Designing a minibinder against a Thermofilum tRNA methyltransferase

An isoleucine marked out the site on the target, tRNA (pseudouridine(54)-N(1))-methyltransferase from Thermofilum. It sat on a helix among charged neighbours, and three side chains of the 71-residue starting binder converged on it. All structures and outcomes here were computed, with no experimental support.

Target sequence: MEKRGVAGSQAVTASREYLVFLGGQPLGDKPLLARIITSAFFLSHDIRRDVALRLIYPESRIRISLLGARLRHIHVDEQSLSGVLRRIERAALSPPQRVLSPHPGVLVEPINRLIVSDACLLVDTRAPWLSRSHVDCNYSCFVISAGSSPENASSMRRVRVTAFPKPVDTILIVLNIELDRICS

Starting binder: MKKLSKKELKKARKVLKQAKEDYEEDTGRKFKDLSPSDKNVYRMLFVLRAVGNYEDKEKMKALYEEFKKKV

Folding the sequences together gives this model.
Amino acid sequence: MEKRGVAGSQAVTASREYLVFLGGQPLGDKPLLARIITSAFFLSHDIRRDVALRLIYPESRIRISLLGARLRHIHVDEQSLSGVLRRIERAALSPPQRVLSPHPGVLVEPINRLIVSDACLLVDTRAPWLSRSHVDCNYSCFVISAGSSPENASSMRRVRVTAFPKPVDTILIVLNIELDRICS
Amino acid sequence: MKKLSKKELKKARKVLKQAKEDYEEDTGRKFKDLSPSDKNVYRMLFVLRAVGNYEDKEKMKALYEEFKKKV
């Protein structure tokens, strides 16, 4: 079985992959992570089953993956979000030598490389605006630098999602809205 | 369910107003044209930004109901 590389797997069943490159230690800013998860997955009465979210911590060499097709009970009006974050934190404190799954749809794994697939677009407010020509509605991948960057950032294609630099949770909700419009 | 203080309500309404303005400035689109689902996601984000302590479920629920009335 071929190992998947660092962030941006090509054989992912999700149609949208969001790679967030973070600074510091895993779950050092749980309020931000709660907003990131909300922005990536939440709908009124359901979650986006076609989204895969990767939280990448280069300093700790850990990747946390949340897979919409497998997630359960992650809503702000339930205790499950804070409980899931605590379980992820425990898994990340003893950095794994292999993939762990502290909750359905959540993987915590070591990473060796921080090179992102050529299929992924780096969000950059200096780049041309995201348009239909950038999007494959069967699979699109976006990278957001929020405290760290992939090793190959300088060679990545780039798209603009917001007029001004914004927190990652704002970028994610705008991405979902724009992709919904493009792929409707 | 616990009620929000006047200070908490004022802060929450300011957060909502700023977020609507930011969306329109950032995208060039109108917030009112968002789907009900997208508006609800914005409400949840505003709750998380306004609550201070994301583990305070009673306060989050109160804020969510307040924002639901405003959409």
């Amino acid at each position: 079985m071929e190992k998947r590389g660092v962030a941006g797997s090509q054989a992912v069943t999700a149609s949208r992959e969001y790679l967030v490159f973070l600074g510091g230690q895993p779950l050092g800013d749980k309020p931000l992570l709660a907003r990131i998860i909300t922005s990536a997955f939440f709908l009124s009465h359901d979650i986006r089953r076609d989204v895969a979210l990767r939280l990448i911590y280069p300093e700790s060499r850990i990747r946390i993956s949340l897979l919409g097709a497998r997630l359960r009970h992650i809503h702000v009006d339930e205790q499950s979000l804070s409980g899931v974050l605590r379980r992820i934190e425990r898994a990340a404190l003893s950095p794994p030598q292999r993939v762990l799954s502290p909750h359905p749809g959540v993987l915590v794994e070591p990473i060796n490389r921080l090179i992102v697939s050529d299929a992924c677009l780096l969000v950059d407010t200096r780049a041309p605006w995201l348009s239909r020509s950038h999007v494959d509605c069967n699979y699109s991948c976006f990278v957001i630098s929020a405290g760290s960057s992939p090793e190959n950032a300088s060679s990545m294609r780039r798209v603009r999602v917001t007029a001004f630099p914004k927190p990652v949770d704002t970028i994610l909700i705008v991405l979902n809205i724009e992709l919904d419009r493009i792929c409707s | 369910m616990k009620k929000l203080s006047k200070k908490e309500l004022k802060k929450a309404r300011k957060v909502l107003k700023q977020a609507k303005e930011d969306y329109e400035e950032d995208t060039g689109r109108k917030f009112k044209d968002l789907s009900p689902s997208d508006k609800n996601v914005y409400r949840m984000l505003f709750v998380l930004r306004a609550v201070g302590n994301y583990e305070d479920k009673e306060k989050m629920k109160a804020l969510y109901e307040e924002f639901k009335k405003k959409v």

That residue, target Ile173, met Val41, Tyr42 and Leu45 of the binder's second helix. The binder's first helix reached target Lys166, and its second loop lay against target Pro31 and Ser82. Each variant made two substitutions in the incumbent, the best binder so far.

For the Y23H and L45K variant, expected binding was far weaker than the starting design's. Binder Tyr23 had only grazed target Ile177, but Leu45 had rested against target Arg35 and Ile173. No reliable pose emerged, perhaps because lysine brought positive charge between an arginine and a hydrophobic side chain.

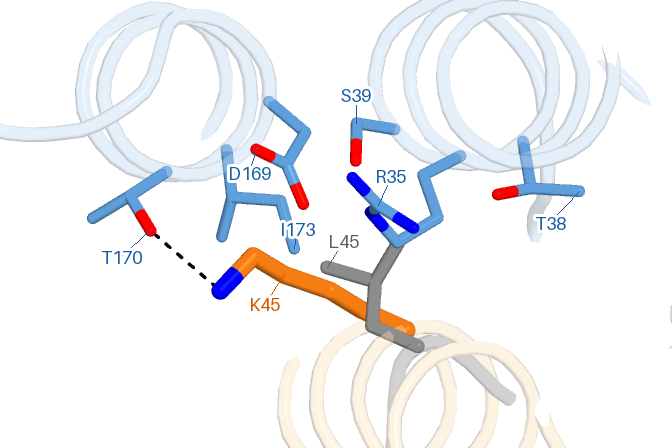
L45K near target Arg35 and Ile173, with the old side chain gray, the new one orange and target residues blue. Only one of the repeated predictions is pictured each time, with dashes for its possible hydrogen bonds; the discussion ignores those that don't recur across predictions.

Set against the incumbent, the R29M and E55R variant was predicted to bind far more weakly. Both binder loop residues had formed salt bridges, Arg29 with target Glu178 and Glu55 with target Arg86. Removing one charge and reversing the other plausibly explained why the binder could not be placed with confidence.

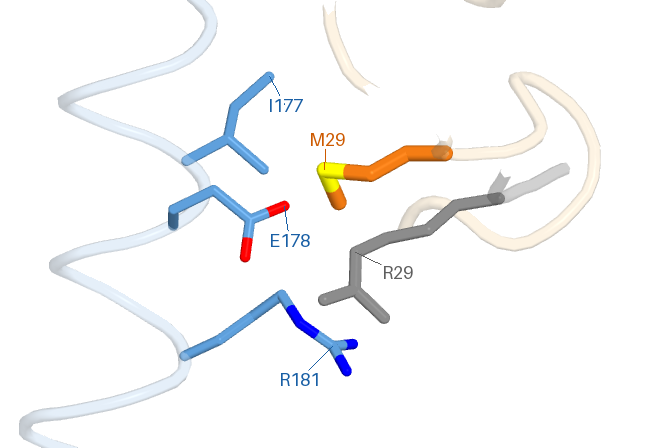
R29M, overlaid on the earlier pose, near target Ile177, Glu178 and Arg181.

The binder carrying M44K and L45V showed a predicted gain in affinity and became the incumbent. In its second helix, Lys44 kept methionine's contacts with target Phe42 and Val76 and added a hydrogen bond to the Val76 backbone: lysine can pack with its stem while bonding with its tip. Binder Val45 retained target Arg35 and Ile173 and added Thr38. Either substitution could have helped.

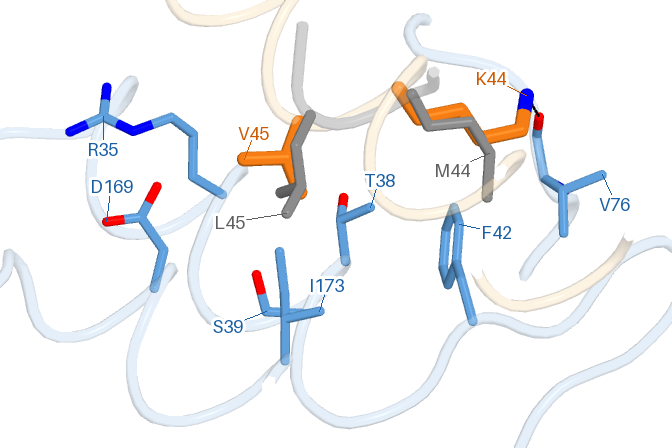
L45V and M44K among target Thr38, Phe42, Val76 and Ile173.

Computed affinity following D38R and Y54F turned out far lower. Binder Arg38 replaced a like-charge pairing with a salt bridge to target Asp180, while Phe54, lacking tyrosine's hydroxyl, exchanged target Lys30 for Ala34. These contacts did not explain so large a drop.

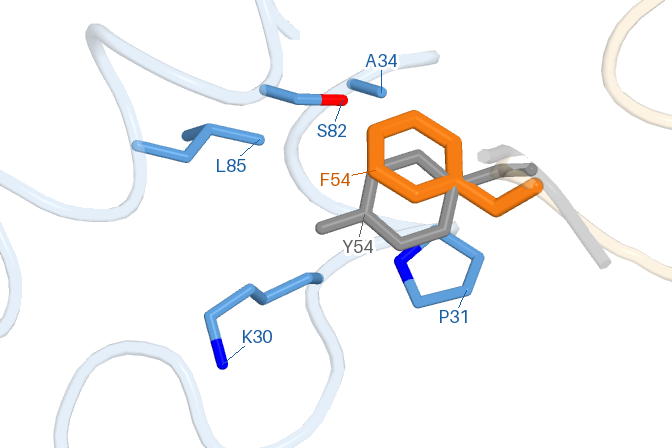
Y54F among target Lys30, Pro31, Ala34, Ser82 and Leu85.

There was reason to expect that D26E and K57Q made binding far weaker. Binder Glu26 kept the salt bridge to target Lys166 but packed against Ala163 instead of Thr162. In the third helix, Gln57 added target Glu78, while elsewhere binder Val41 lost target Ile173. The longer acid may have disturbed the fit.

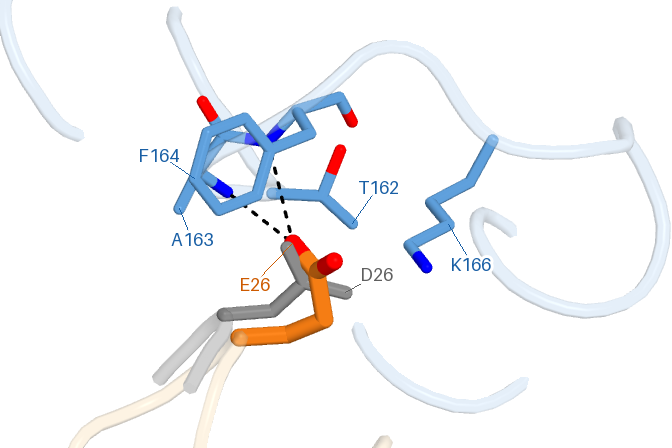
D26E beside target Thr162, Ala163, Phe164 and Lys166.

For the S37D and D38Q variant, expected binding was stronger, and both substitutions were carried forward. Early in the binder's second helix, Asp37 kept the hydrogen bond to the target Ser44 backbone, added one to its side chain and touched target Leu43. Binder Gln38 hydrogen-bonded to target Asp180, probably relieving repulsion between two acids.

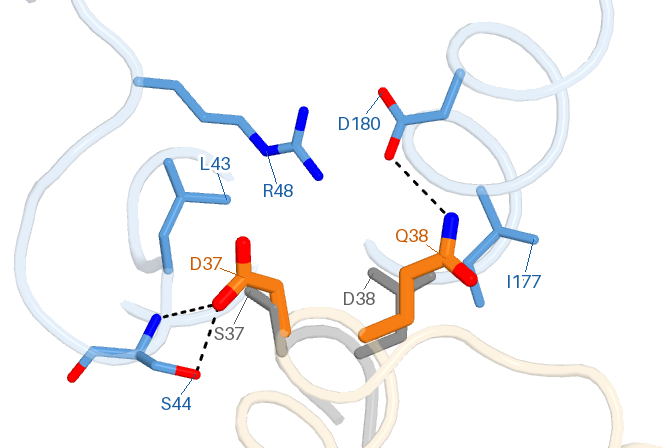
D38Q and S37D near target Leu43, Ser44 and Asp180.

Against this incumbent, the K10E and Q38D variant was modelled as binding more weakly. Binder position 10 made no lasting target contact in either form, while Asp38 traded the hydrogen bond to target Asp180 for a like-charge encounter. That seemed the likelier cause, though K10E could have contributed.

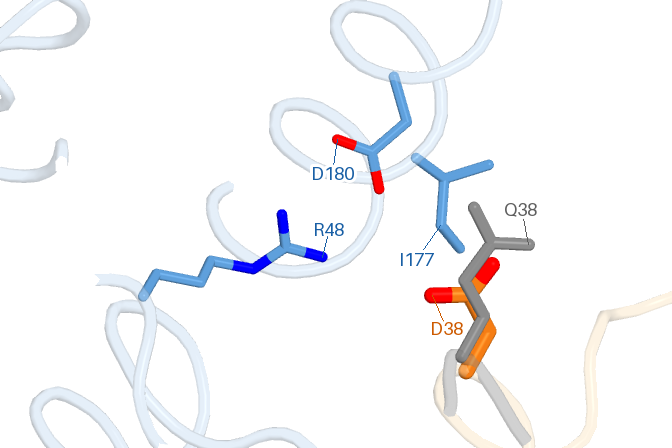
Q38D near target Arg48, Ile177 and Asp180.

The binder carrying F46M and G52A showed a computed gain in affinity and took over as incumbent. Neither position, in the second helix and following loop, steadily touched the target before or after, so the effect was presumably indirect. Binder Asp22 and Glu25 gained contacts with target Lys166, and Tyr23 with target Ile177, although binder Asp26 lost backbone hydrogen bonds and Thr27 left target Val174.

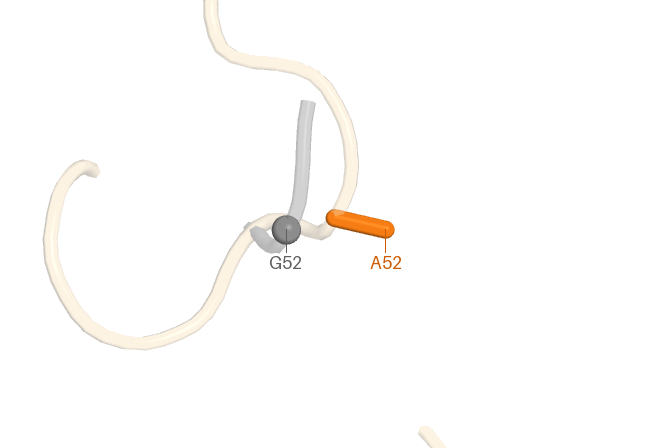
G52A, with no target residue close enough to draw.

Predicted affinity following D22Y and L34K turned out far lower. Binder Asp22 had formed a salt bridge with target Lys166, which tyrosine could not replace, and loop residue Leu34 had brushed target Ile177, an unlikely partner for a charge. The variant had no dependable pose.

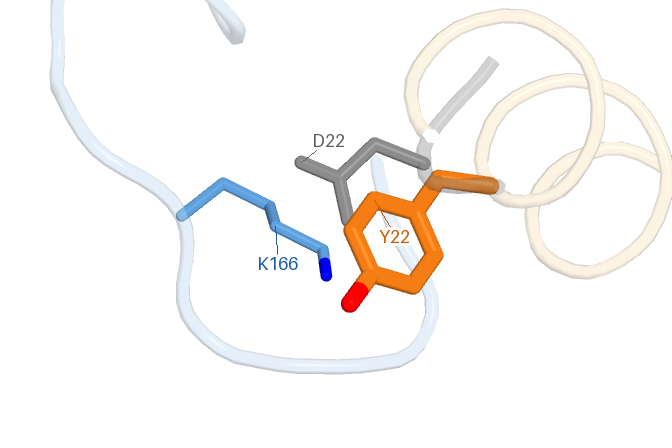
D22Y beside target Lys166.

There was reason to expect that D26L and D37K weakened binding. Binder Leu26 packed against target Lys166, Thr170 and Val174 but gave up the salt bridge, and Lys37 lost aspartate's hold on target Leu43 and Ser44. The binder shifted, and the new packing apparently failed to compensate for the missing polar bonds.

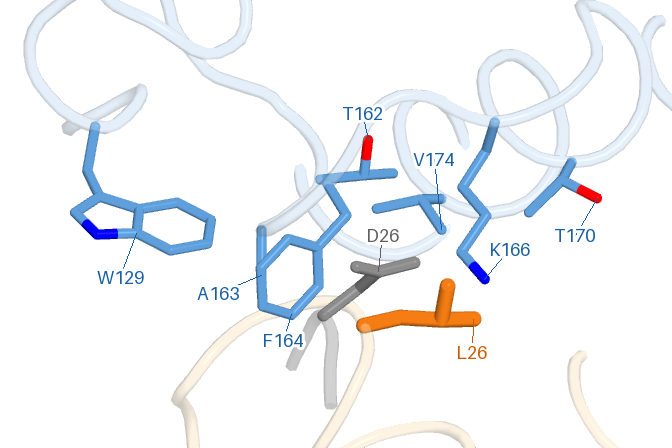
D26L among target Ala163, Lys166, Thr170 and Val174.

For the Y42E and Y54N variant, expected binding was far weaker than the incumbent's. Binder Tyr42 had covered target Ile173, and Tyr54 had lain across target Lys30, Pro31 and Ser82. No convincing pose remained, suggesting that smaller polar groups could not stand in for one or both rings.

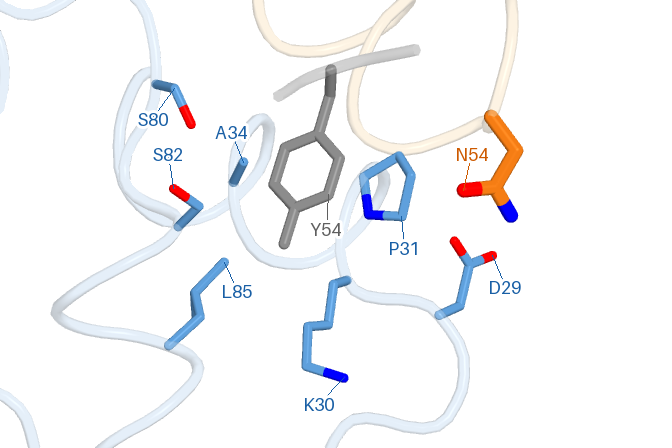
Y54N, overlaid on the earlier pose, near target Lys30, Pro31 and Ser82.

Compared with the incumbent, the D37E and K44M variant was predicted to bind less tightly. Binder Glu37 kept its charge yet lost the bonds to target Ser44, hinting that length mattered. In a shifted pose, binder Met44 touched target Ser44 instead of Phe42 and Val76, with no amine to bond the Val76 backbone.

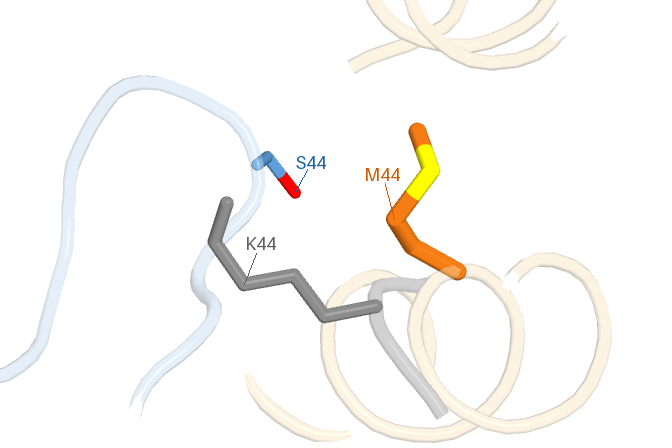
K44M near target Ser44, with the old binder overlaid on the new pose.

The binder carrying D22V and L34I showed a large loss of predicted affinity. Its Val22 still touched target Lys166, but that lysine's salt bridges to binder positions 22 and 25 both disappeared. Firmer contact between binder Ile34 and target Ile177 apparently did not make up for them.

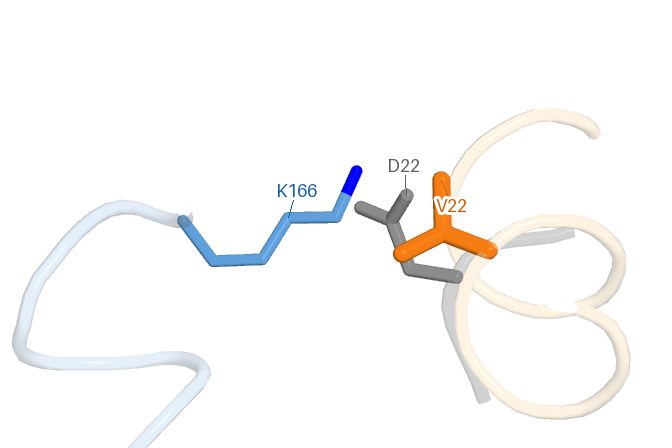
D22V beside target Lys166.

Modelled affinity following L34M and K61L turned out far lower. Binder Met34 settled against target Ile177, which leucine had only skimmed, and position 61 in the third helix stayed out of steady contact. Binder Asp22 and Glu25 lost contacts with target Lys166, a possible cause, though the local changes did not explain why.

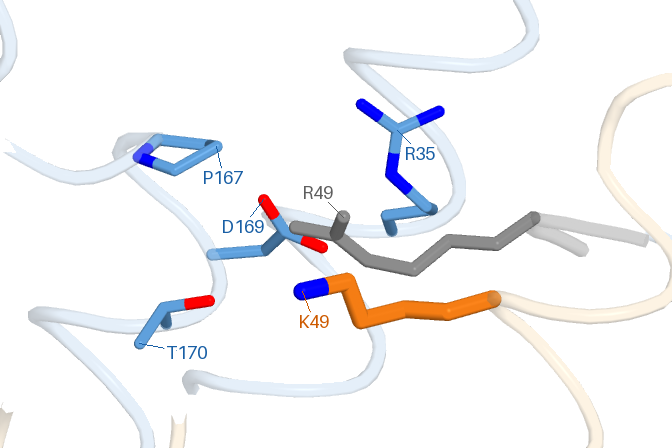
R49K, overlaid on the earlier pose, near target Arg35, Asp169 and Thr170.



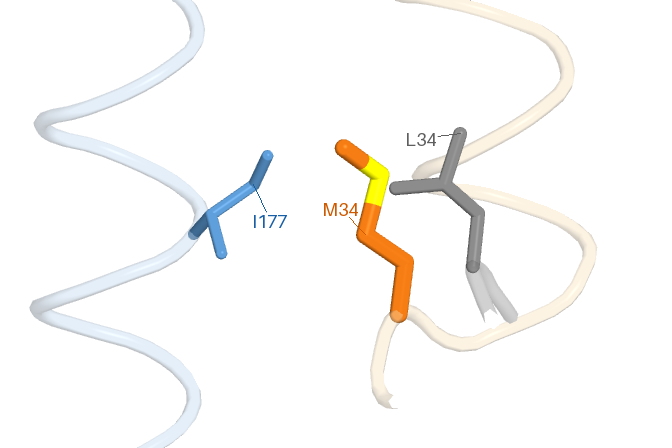
L34M beside target Ile177.

Just before that variant came Y42E with R49K, made on the same incumbent, and there was reason to expect far weaker binding. Binder Tyr42 had packed against target Ile173, while Arg49 had formed a salt bridge with target Asp169 and a hydrogen bond with Thr170. No trustworthy pose emerged. Because Y42E had also appeared in another variant without one, lysine's own effect remained unknown.

For the E25P and V45L variant, expected binding was far weaker. Binder Pro25 lost glutamate's contacts with target Ala163, Phe164 and Lys166, and proline may also have distorted the first helix. Binder Leu45 kept target Ile173 but exchanged Thr38 for Asp169.

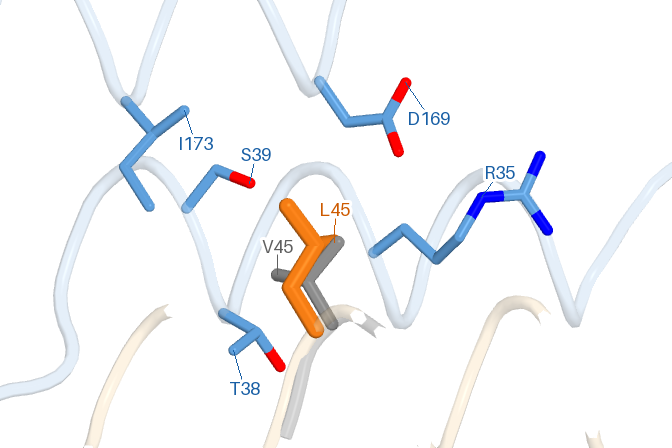
V45L among target Thr38, Asp169 and Ile173.

The best design overall carried S37D, D38Q, M44K, L45V, F46M and G52A. It was predicted to bind far better than the start, with a confidently modelled interface.

Final binder: MKKLSKKELKKARKVLKQAKEDYEEDTGRKFKDLSPDQKNVYRKVMVLRAVANYEDKEKMKALYEEFKKKV

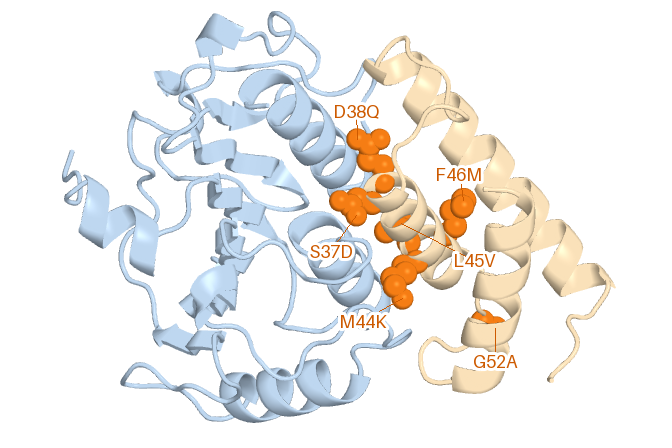
The final complex, with the target pale blue, the binder pale orange and side chains that differ from the start as orange spheres.

The predictions favored a binder with Val41, Tyr42 and Val45 covering target Ile173, surrounded by well-matched polar contacts. On the first helix, that meant acidic Asp22, Glu25 and Asp26 around target Lys166. On the second, it meant a short Asp37 at target Ser44, neutral Gln38 near target Asp180, Lys44 reaching the target Val76 backbone and Arg49 at target Asp169. The favored binder loops kept aromatic Tyr54 and the salt bridges of Arg29 and Glu55, while Met46 and Ala52 seemed to help indirectly as a pair. Since substitutions always came in twos, individual roles remained inferences. The predictions disfavored variants that put charge against target Ile173, removed acids near target Lys166, lengthened the binder's aspartates at 26 or 37, or placed proline in its first helix.